A binder for the chaperone NapD of Haemophilus influenzae faced a site of mixed chemistry. Its β-strands expose aliphatic side chains and a tyrosine among charged and polar residues, so the greasy surface had to be covered without stranding the nearby charges away from water or a partner.

Target sequence: MNNTNLILENARDWHVVGLIVQGNPKKLSAIQTALLAIEHTEIPTLDEKLGKFVVVMQSNDQHLLLEKMESVKDIDGVINVSLVYHEQDEQNK

Starting binder, a 115-residue nanobody: QLQLVESGGGLVQAGGSMRLSCAASRNSHISTMGWHRQAPGKQRELVAKIFYKYIHYADSVKGRFTISRDNTKNTVYLQMNSLKVEDTAVYYCAAFEFSTDERYWGQGTQVTVSS

The two are predicted to dock like this:
């Protein structure tokens, strides 16, 4: 079966996530380089004292986005990854 | 404790406009700010949020409401135009502070839209 239904997803289904990435203070430069190598990934803020990155990832493919998010956990020096923003309709409960 | 102070609510006629403001009580590491609302007997719902340069609106307010942020004042605004009776609710400011990994809420401000 063709994936024609997946092609009907348009730019308006573009997904944006915000992550807080905590890393080993001795490896922040290497972590930054690894994060920026991930396609459609930005680092608006790095707080060196806290060892925390505010990270933005985007994709029009939700499965790829989840894979990108999971790959961050495997970067050498990354201690923790928290999701703090996801662009979708939020209905409390 | 980070405090969020809302202002600007009140009574307005349908079709009118109103601007809400929310200021953070201290200079802090806030990654996300936004507005939620809760009408009587309904669940609290997202209205709009801003994260870095990214903005999201609930479908019910797109084209009518505008969220903006003044980083120099740690303040977020909600400009509400073309107000409808259905927009009547308590509006809550929310912020996530990444230094504490906590989400904070304001006390809420009442917006009442009369026909």
């Amino acid at each position: 079966m063709n994936n024609t239904n997946l092609i009907l997803e348009n730019a308006r289904d573009w997904h944006v996530v915000g992550l807080i990435v905590q890393g080993n203070p001795k490896k922040l430069s290497a972590i930054q380089t690894a994060l920026l190598a991930i396609e459609h990934t930005e680092i608006p803020t790095l707080d060196e004292k806290l060892g925390k990155f505010v990270v933005v990832m985007q994709s029009n493919d939700q499965h790829l986005l989840l894979e990108k998010m999971e790959s961050v956990k495997d970067i050498d020096g990354v201690i923790n990854v928290s999701l703090v923003y996801h662009e979708q309709d939020e209905q409390n409960k | 404790q980070l405090q969020l102070v809302e202002s600007g609510g009140g009574l307005v006629q349908a079709g009118g406009s109103m601007r809400l403001s929310c200021a953070a009580s201290r200079n802090s590491h806030i990654s996300t700010m936004g507005w939620h609302r809760q009408a009587p007997g309904k669940q609290r719902e997202l209205v709009a949020k801003i994260f870095y340069k990214y903005i999201h609106y609930a479908d019910s307010v797109k084209g009518r409401f505008t969220i903006s942020r003044d980083n120099t004042k740690n303040t977020v605004y909600l400009q509400m135009n073309s107000l409808k009776v259905e927009d009547t609710a308590v509006y809550y400011c929310a912020a996530f502070e990444f230094s504490t990994d906590e989400r904070y809420w304001g006390q809420g401000t009442q917006v009442t839209v009369s026909s």

All structures and binding effects here were computed, and none was measured. Residues are numbered sequentially along each chain, without an antibody numbering scheme. Each candidate was made from, and compared with, the best design so far, called the reference.

## Candidate 1

The K49→H + Y54→W + F96→V variant's predicted engagement with the target likely faded. In CDR2, H49 lacked the lysine's salt bridge to target E90, and W54 still covered target V16 and V56 but lost the tyrosine's hydrogen bond to target Q58. In CDR3, V96 kept contact with target V84. The lost polar contacts may have mattered, but no mutation was isolated. The start remained the reference.

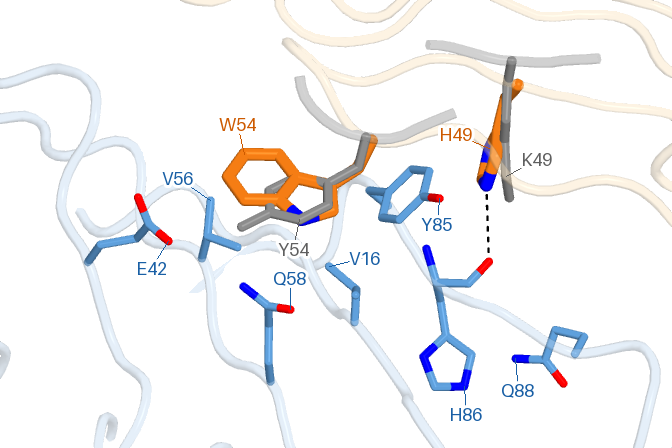
Y54→W and K49→H near target V16, V56, Q58 and Y85, with old side chains gray, new ones orange and target residues blue. Only one of the repeated predictions is pictured each time, with dashes for its possible hydrogen bonds; the text counts only contacts that most of the models share.

## Candidate 2

Per the model, H29→L + H56→N + D101→E lowered affinity for the target. Leucine in CDR1 could not keep the histidine's hydrogen bond to target D47. N56 added a hydrogen bond to target Y85, and E101 reached target I20 and S82, but the pose shifted and binder Y54 stopped packing against target Q58. The gains apparently did not cover the losses, and the set was dropped.

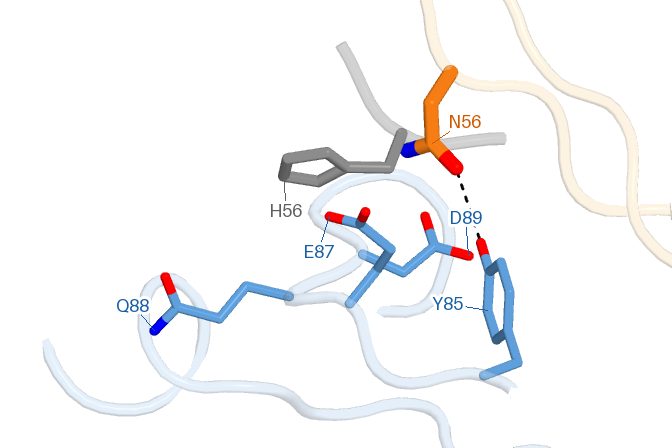
H56→N beside target Y85, E87, Q88 and D89.

## Candidate 3

For S99→F, the computed binding call was greatly weakened relative to the reference. The small CDR3 serine had only grazed target L50 and K52, and with phenylalanine the complex could not be placed reliably. The ring may not have fitted this version of the interface, though there were no new contacts to check that against.

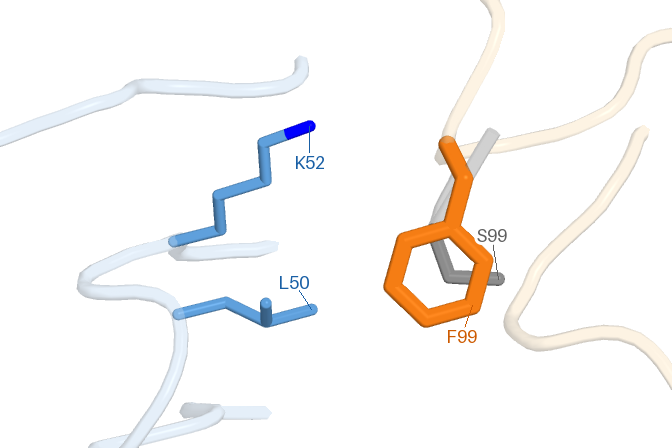
S99→F near target L50 and K52.

## Candidate 4

With F51→I + Y54→W + H56→R, binding to the target dropped sharply, per the model. F51 had lain across target G18, V54, V56 and Y85, Y54 against target V16, V56 and Q58, and H56 against target E87. Reshaping all three CDR2 side chains left no dependable pose, so the damage could not be divided among them.

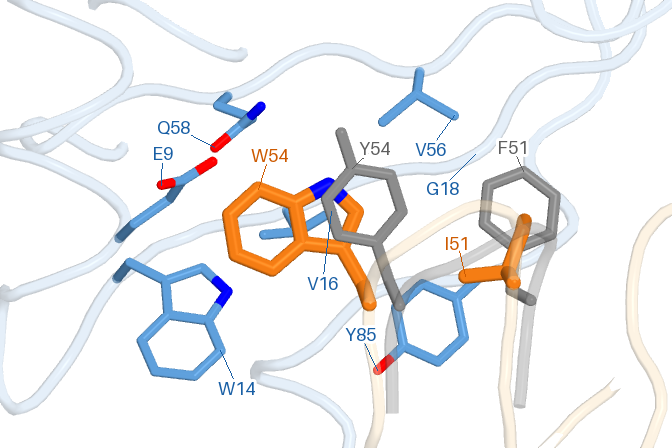
Y54→W and F51→I with target V16, G18, V56, Q58 and Y85.

## Candidate 5

Applied to this binder, I55→K + H56→N + F96→L was predicted to be detrimental to binding. K55 only skirted target E87 and D89, forming no salt bridge. N56 and L96 kept their predecessors' partners, target E87 and V84 respectively, but perhaps covered them less well than the rings had. The start was still the reference.

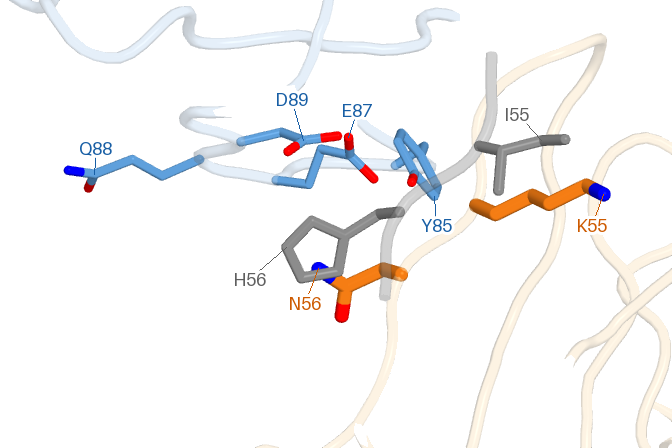
H56→N and I55→K near target Y85, E87 and D89.

## Candidate 6

The Y52→I + K53→R + D101→E variant's modelled engagement with the target intensified. I52 kept the tyrosine's contact with target P44 and added target V54, while R53 formed a salt bridge to target E42, which the lysine had hardly reached. E101, one methylene longer than aspartate, held the bridge to target K52 while also meeting target I20 and hydrogen bonding to target S82.

The pose shifted, bringing binder F98 onto target T45 and L46. D101→E had made the same contacts in the losing candidate 2, so those contacts alone did not ensure a gain. All three mutations were carried forward as the new reference.

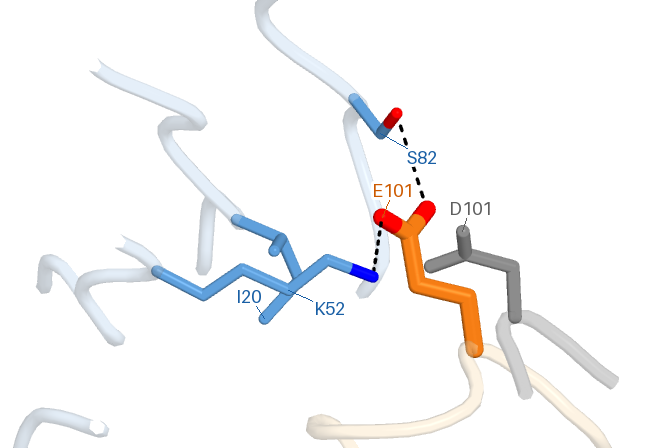
D101→E with target I20, K52 and S82.

## Candidate 7

Per the model, F51→V greatly lowered affinity for the target. This single mutation removed the ring that spanned target G18, V54, V56 and Y85, and no credible pose remained. Glycine has no side chain and can leave a hollow on a sheet, which phenylalanine plausibly filled and valine was too short to reach.

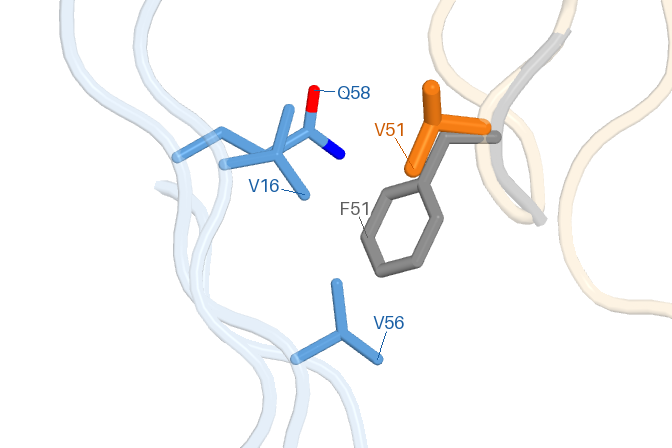
F51→V near target V16, V56 and Q58, with the old binder laid onto the new pose.

## Candidate 8

For H56→D + F98→L + S99→F, predicted binding was much weaker than the reference's. F98 had contacted target I20, T45, L46, D47 and V54, and of these L98 kept only I20. F99 leaned on target L50, while D56 put an acid near target E87. Thinner CDR3 packing was one plausible cause, and none of the set was kept.

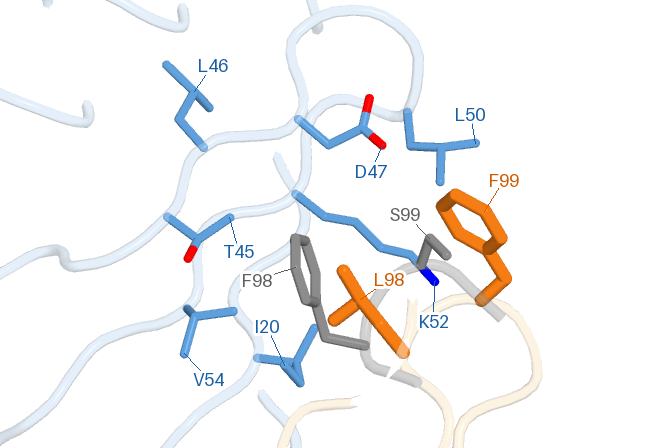
F98→L and S99→F among target I20, T45, L46, D47, L50, K52 and V54.

## Candidate 9

With A58→Y, binding to the target rose, per the model. Neither alanine nor tyrosine made a lasting target contact from this CDR2 position. Binder S99, over in CDR3, gained a hydrogen bond to target D47, but the contacts did not explain how the mutation helped. Y58 joined the reference.

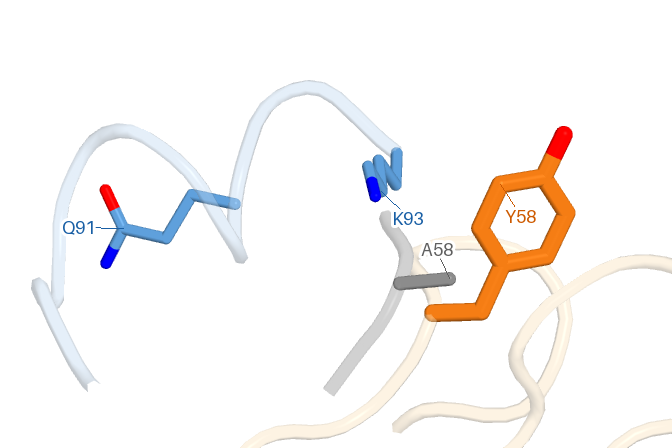
A58→Y with target Q91 and K93.

## Candidate 10

F51→W + Y58→E + F96→Y was predicted to be severely detrimental to binding. No reliable complex emerged. Tryptophan may have been too bulky for the space over target G18, but the set also replaced the newly adopted Y58 and added a hydroxyl to the ring facing target V84, so the cause remained open.

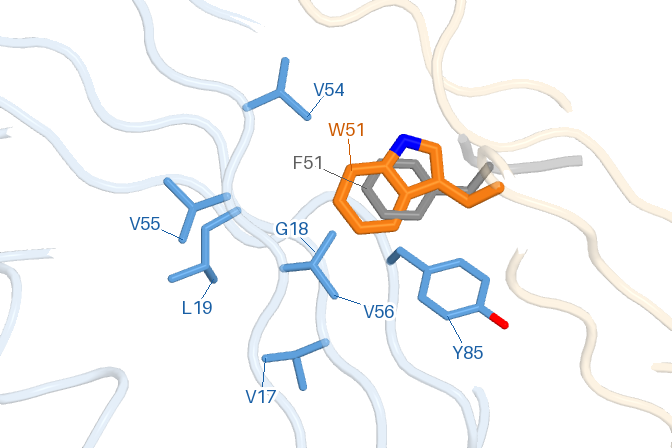
F51→W with target G18, V54, V56 and Y85.

## Candidate 11

The I55→Y variant's engagement with the target was predicted to fade. Like the isoleucine, the tyrosine only brushed target Y85, so its larger surface bought no packing. Elsewhere, binder S99 lost its hydrogen bond to target D47 and binder K49 gained a salt bridge to target E87. These mixed changes offered no clear explanation, and I55 stayed.

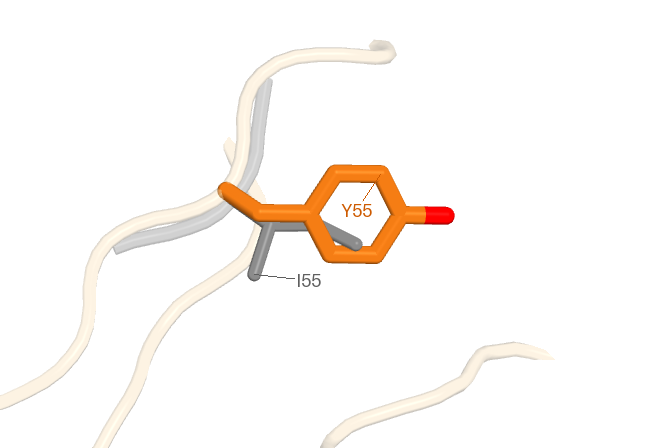
I55→Y, with no target residue close enough to be drawn.

## Candidate 12

Per the model, S28→I + I30→D + S99→F boosted affinity for the target. F99 gave up the serine's hydrogen bond to target D47, kept the backbone bond to target K52, and nestled among target T45, L46, D47, K52 and V54. In CDR1, D30 hydrogen bonded to target T45 where isoleucine had made no steady contact, and position 28 remained disengaged.

S99→F had fared badly alone in candidate 3 and in company in candidate 8. Its value therefore seemed to depend on its surroundings, perhaps the shifted pose, an intact F98 or the new D30. All three mutations entered the reference, with the credit shared.

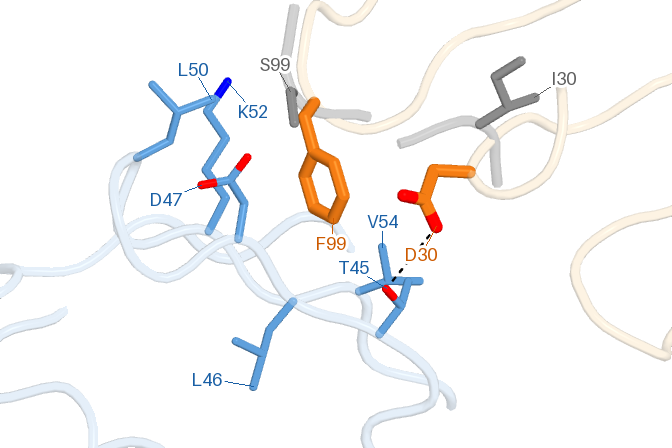
S99→F and I30→D with target T45, L46, D47, K52 and V54.

## Candidate 13

For D30→Y + R53→Y + F98→M, the computed binding call fell far below the reference. The set replaced a hydrogen-bond partner of target T45, the charge paired with target E42, and the ring on target I20, T45 and V54. No trustworthy pose remained to show which loss mattered most.

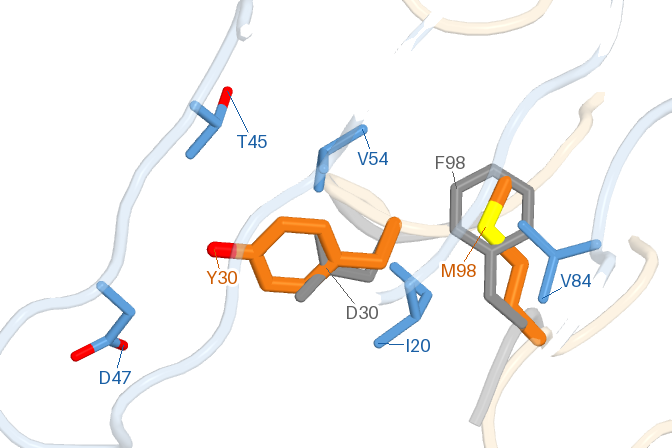
F98→M and D30→Y near target I20, T45, D47 and V54, with the old binder laid onto the new pose.

## Candidate 14

With H56→R + F96→K + F98→I, modelled binding dropped steeply. H56 had hydrogen bonded to target E87, and the two phenylalanines had covered nonpolar surface at target V84, I20 and V54. A charge facing valine and a smaller side chain at binder position 98 could both have been costly, but the pose was too uncertain to tell.

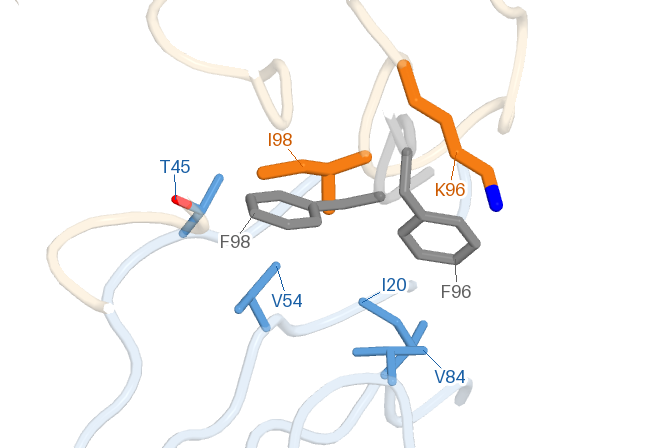
F98→I and F96→K with target I20, T45, V54 and V84.

## Candidate 15

Applied to the reference, R53→K + I55→T + H56→D was predicted to harm binding. K53 retained the positive charge but lost the salt bridge to target E42, suggesting that arginine's reach and forked tip mattered. D56 replaced a hydrogen bond to target E87 with a close approach of like charges, and binder K49 lost its bridge to that glutamate. A new backbone hydrogen bond from T55 to target Y85 apparently did not compensate.

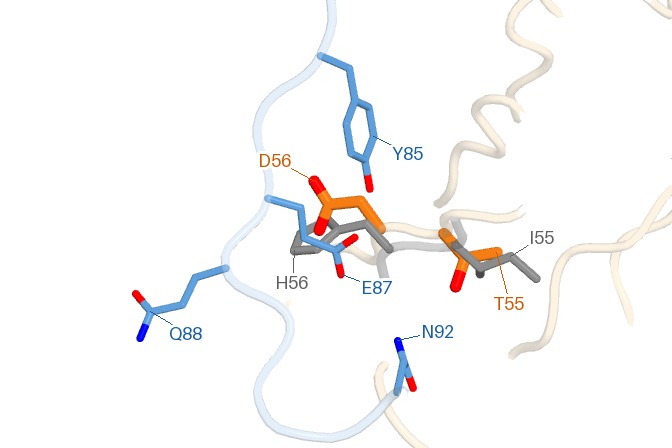
H56→D and I55→T near target Y85, E87, Q88 and N92.

## Candidate 16

The D30→N + I52→Y + H56→N variant's predicted engagement faded drastically. N30 preserved the hydrogen bond to target T45, and Y52 added another, while binder F98 lost contact with that threonine. N56 lacked the histidine's hydrogen bond to target E87, and binder K49 also let go of it. Disturbance at both patches may have added up.

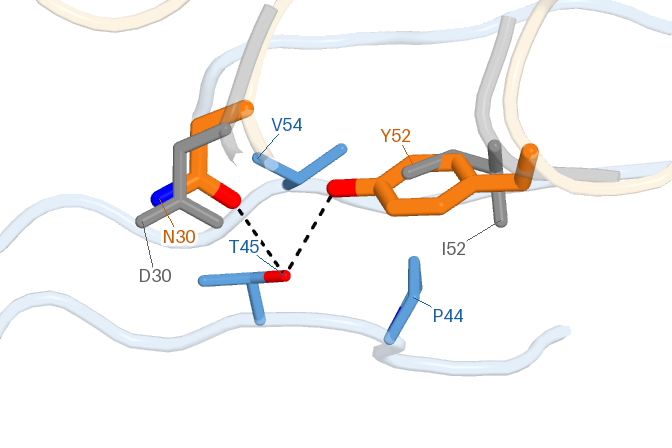
I52→Y and D30→N with target P44, T45 and V54.

## Candidate 17

Per the model, I52→Y alone lowered affinity for the target. The tyrosine kept target P44, reached target V54 and hydrogen bonded to target T45. However, binder Y54, F98 and F99 lost packing against target Y85, T45 and L46 respectively. The larger residue seemed to win its own contacts at its neighbours' expense, and I52 was retained.

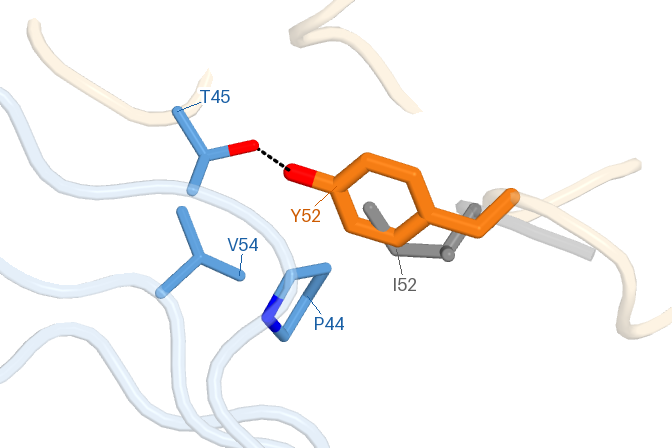
I52→Y beside target P44, T45 and V54.

## Candidate 18

For K49→D, the computed binding call was about unchanged relative to the reference. The lysine had rested on target Y85 and formed a salt bridge with target E87, whereas aspartate scarcely reached the former. That bridge appeared dispensable, or was offset by new contacts from binder K62 to target E90 and K93. The reference kept K49.

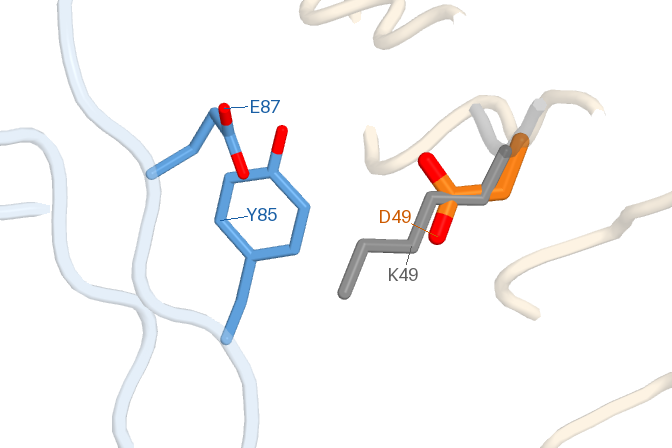
K49→D near target Y85 and E87.

## The resulting design

Candidate 12 was the best overall, with predicted binding far better than the start's. It carried S28→I + I30→D + Y52→I + K53→R + A58→Y + S99→F + D101→E.

Final sequence: QLQLVESGGGLVQAGGSMRLSCAASRNIHDSTMGWHRQAPGKQRELVAKIFIRYIHYYDSVKGRFTISRDNTKNTVYLQMNSLKVEDTAVYYCAAFEFFTEERYWGQGTQVTVSS

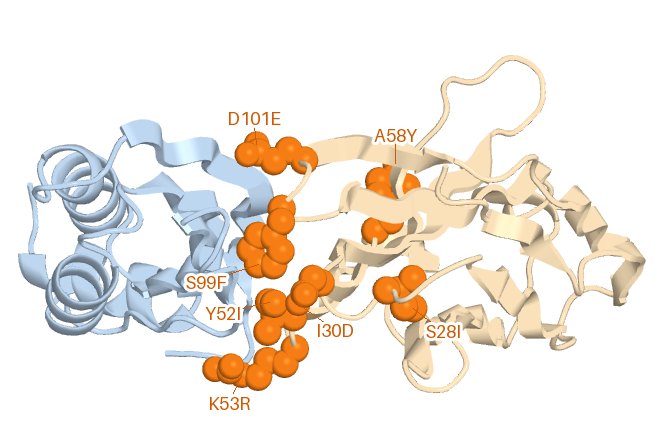
The whole final complex, with the target pale blue, the binder pale orange and side chains that differ from the start as orange spheres.

The predictions favored a binder that laid aromatic rings across NapD's exposed strands. The clearest case was F51 over target G18, where valine alone was enough to lose the pose, and sets containing isoleucine or tryptophan lost it too. Around it sat Y54 on target V16 and V56, F96 on target V84, and F98 on target I20, T45 and V54. Replacements of these three appeared only in sets that ranked lower, although none was tested alone. F99 extended the packing toward target L46 and D47 in just one of the three settings in which it was introduced.

At the rim, the favored design paired R53 with target E42, H56 with target E87, E101 with target K52 and D30 with target T45, all on evidence from combined mutations. Single mutations favored isoleucine over tyrosine at binder positions 52 and 55 and tyrosine over alanine at 58, while position 49 tolerated a charge reversal. The predictions argued against shrinking the central rings, placing an acid at binder position 56 beside target E87, and adding bulk that gained a local contact while loosening the packing around it.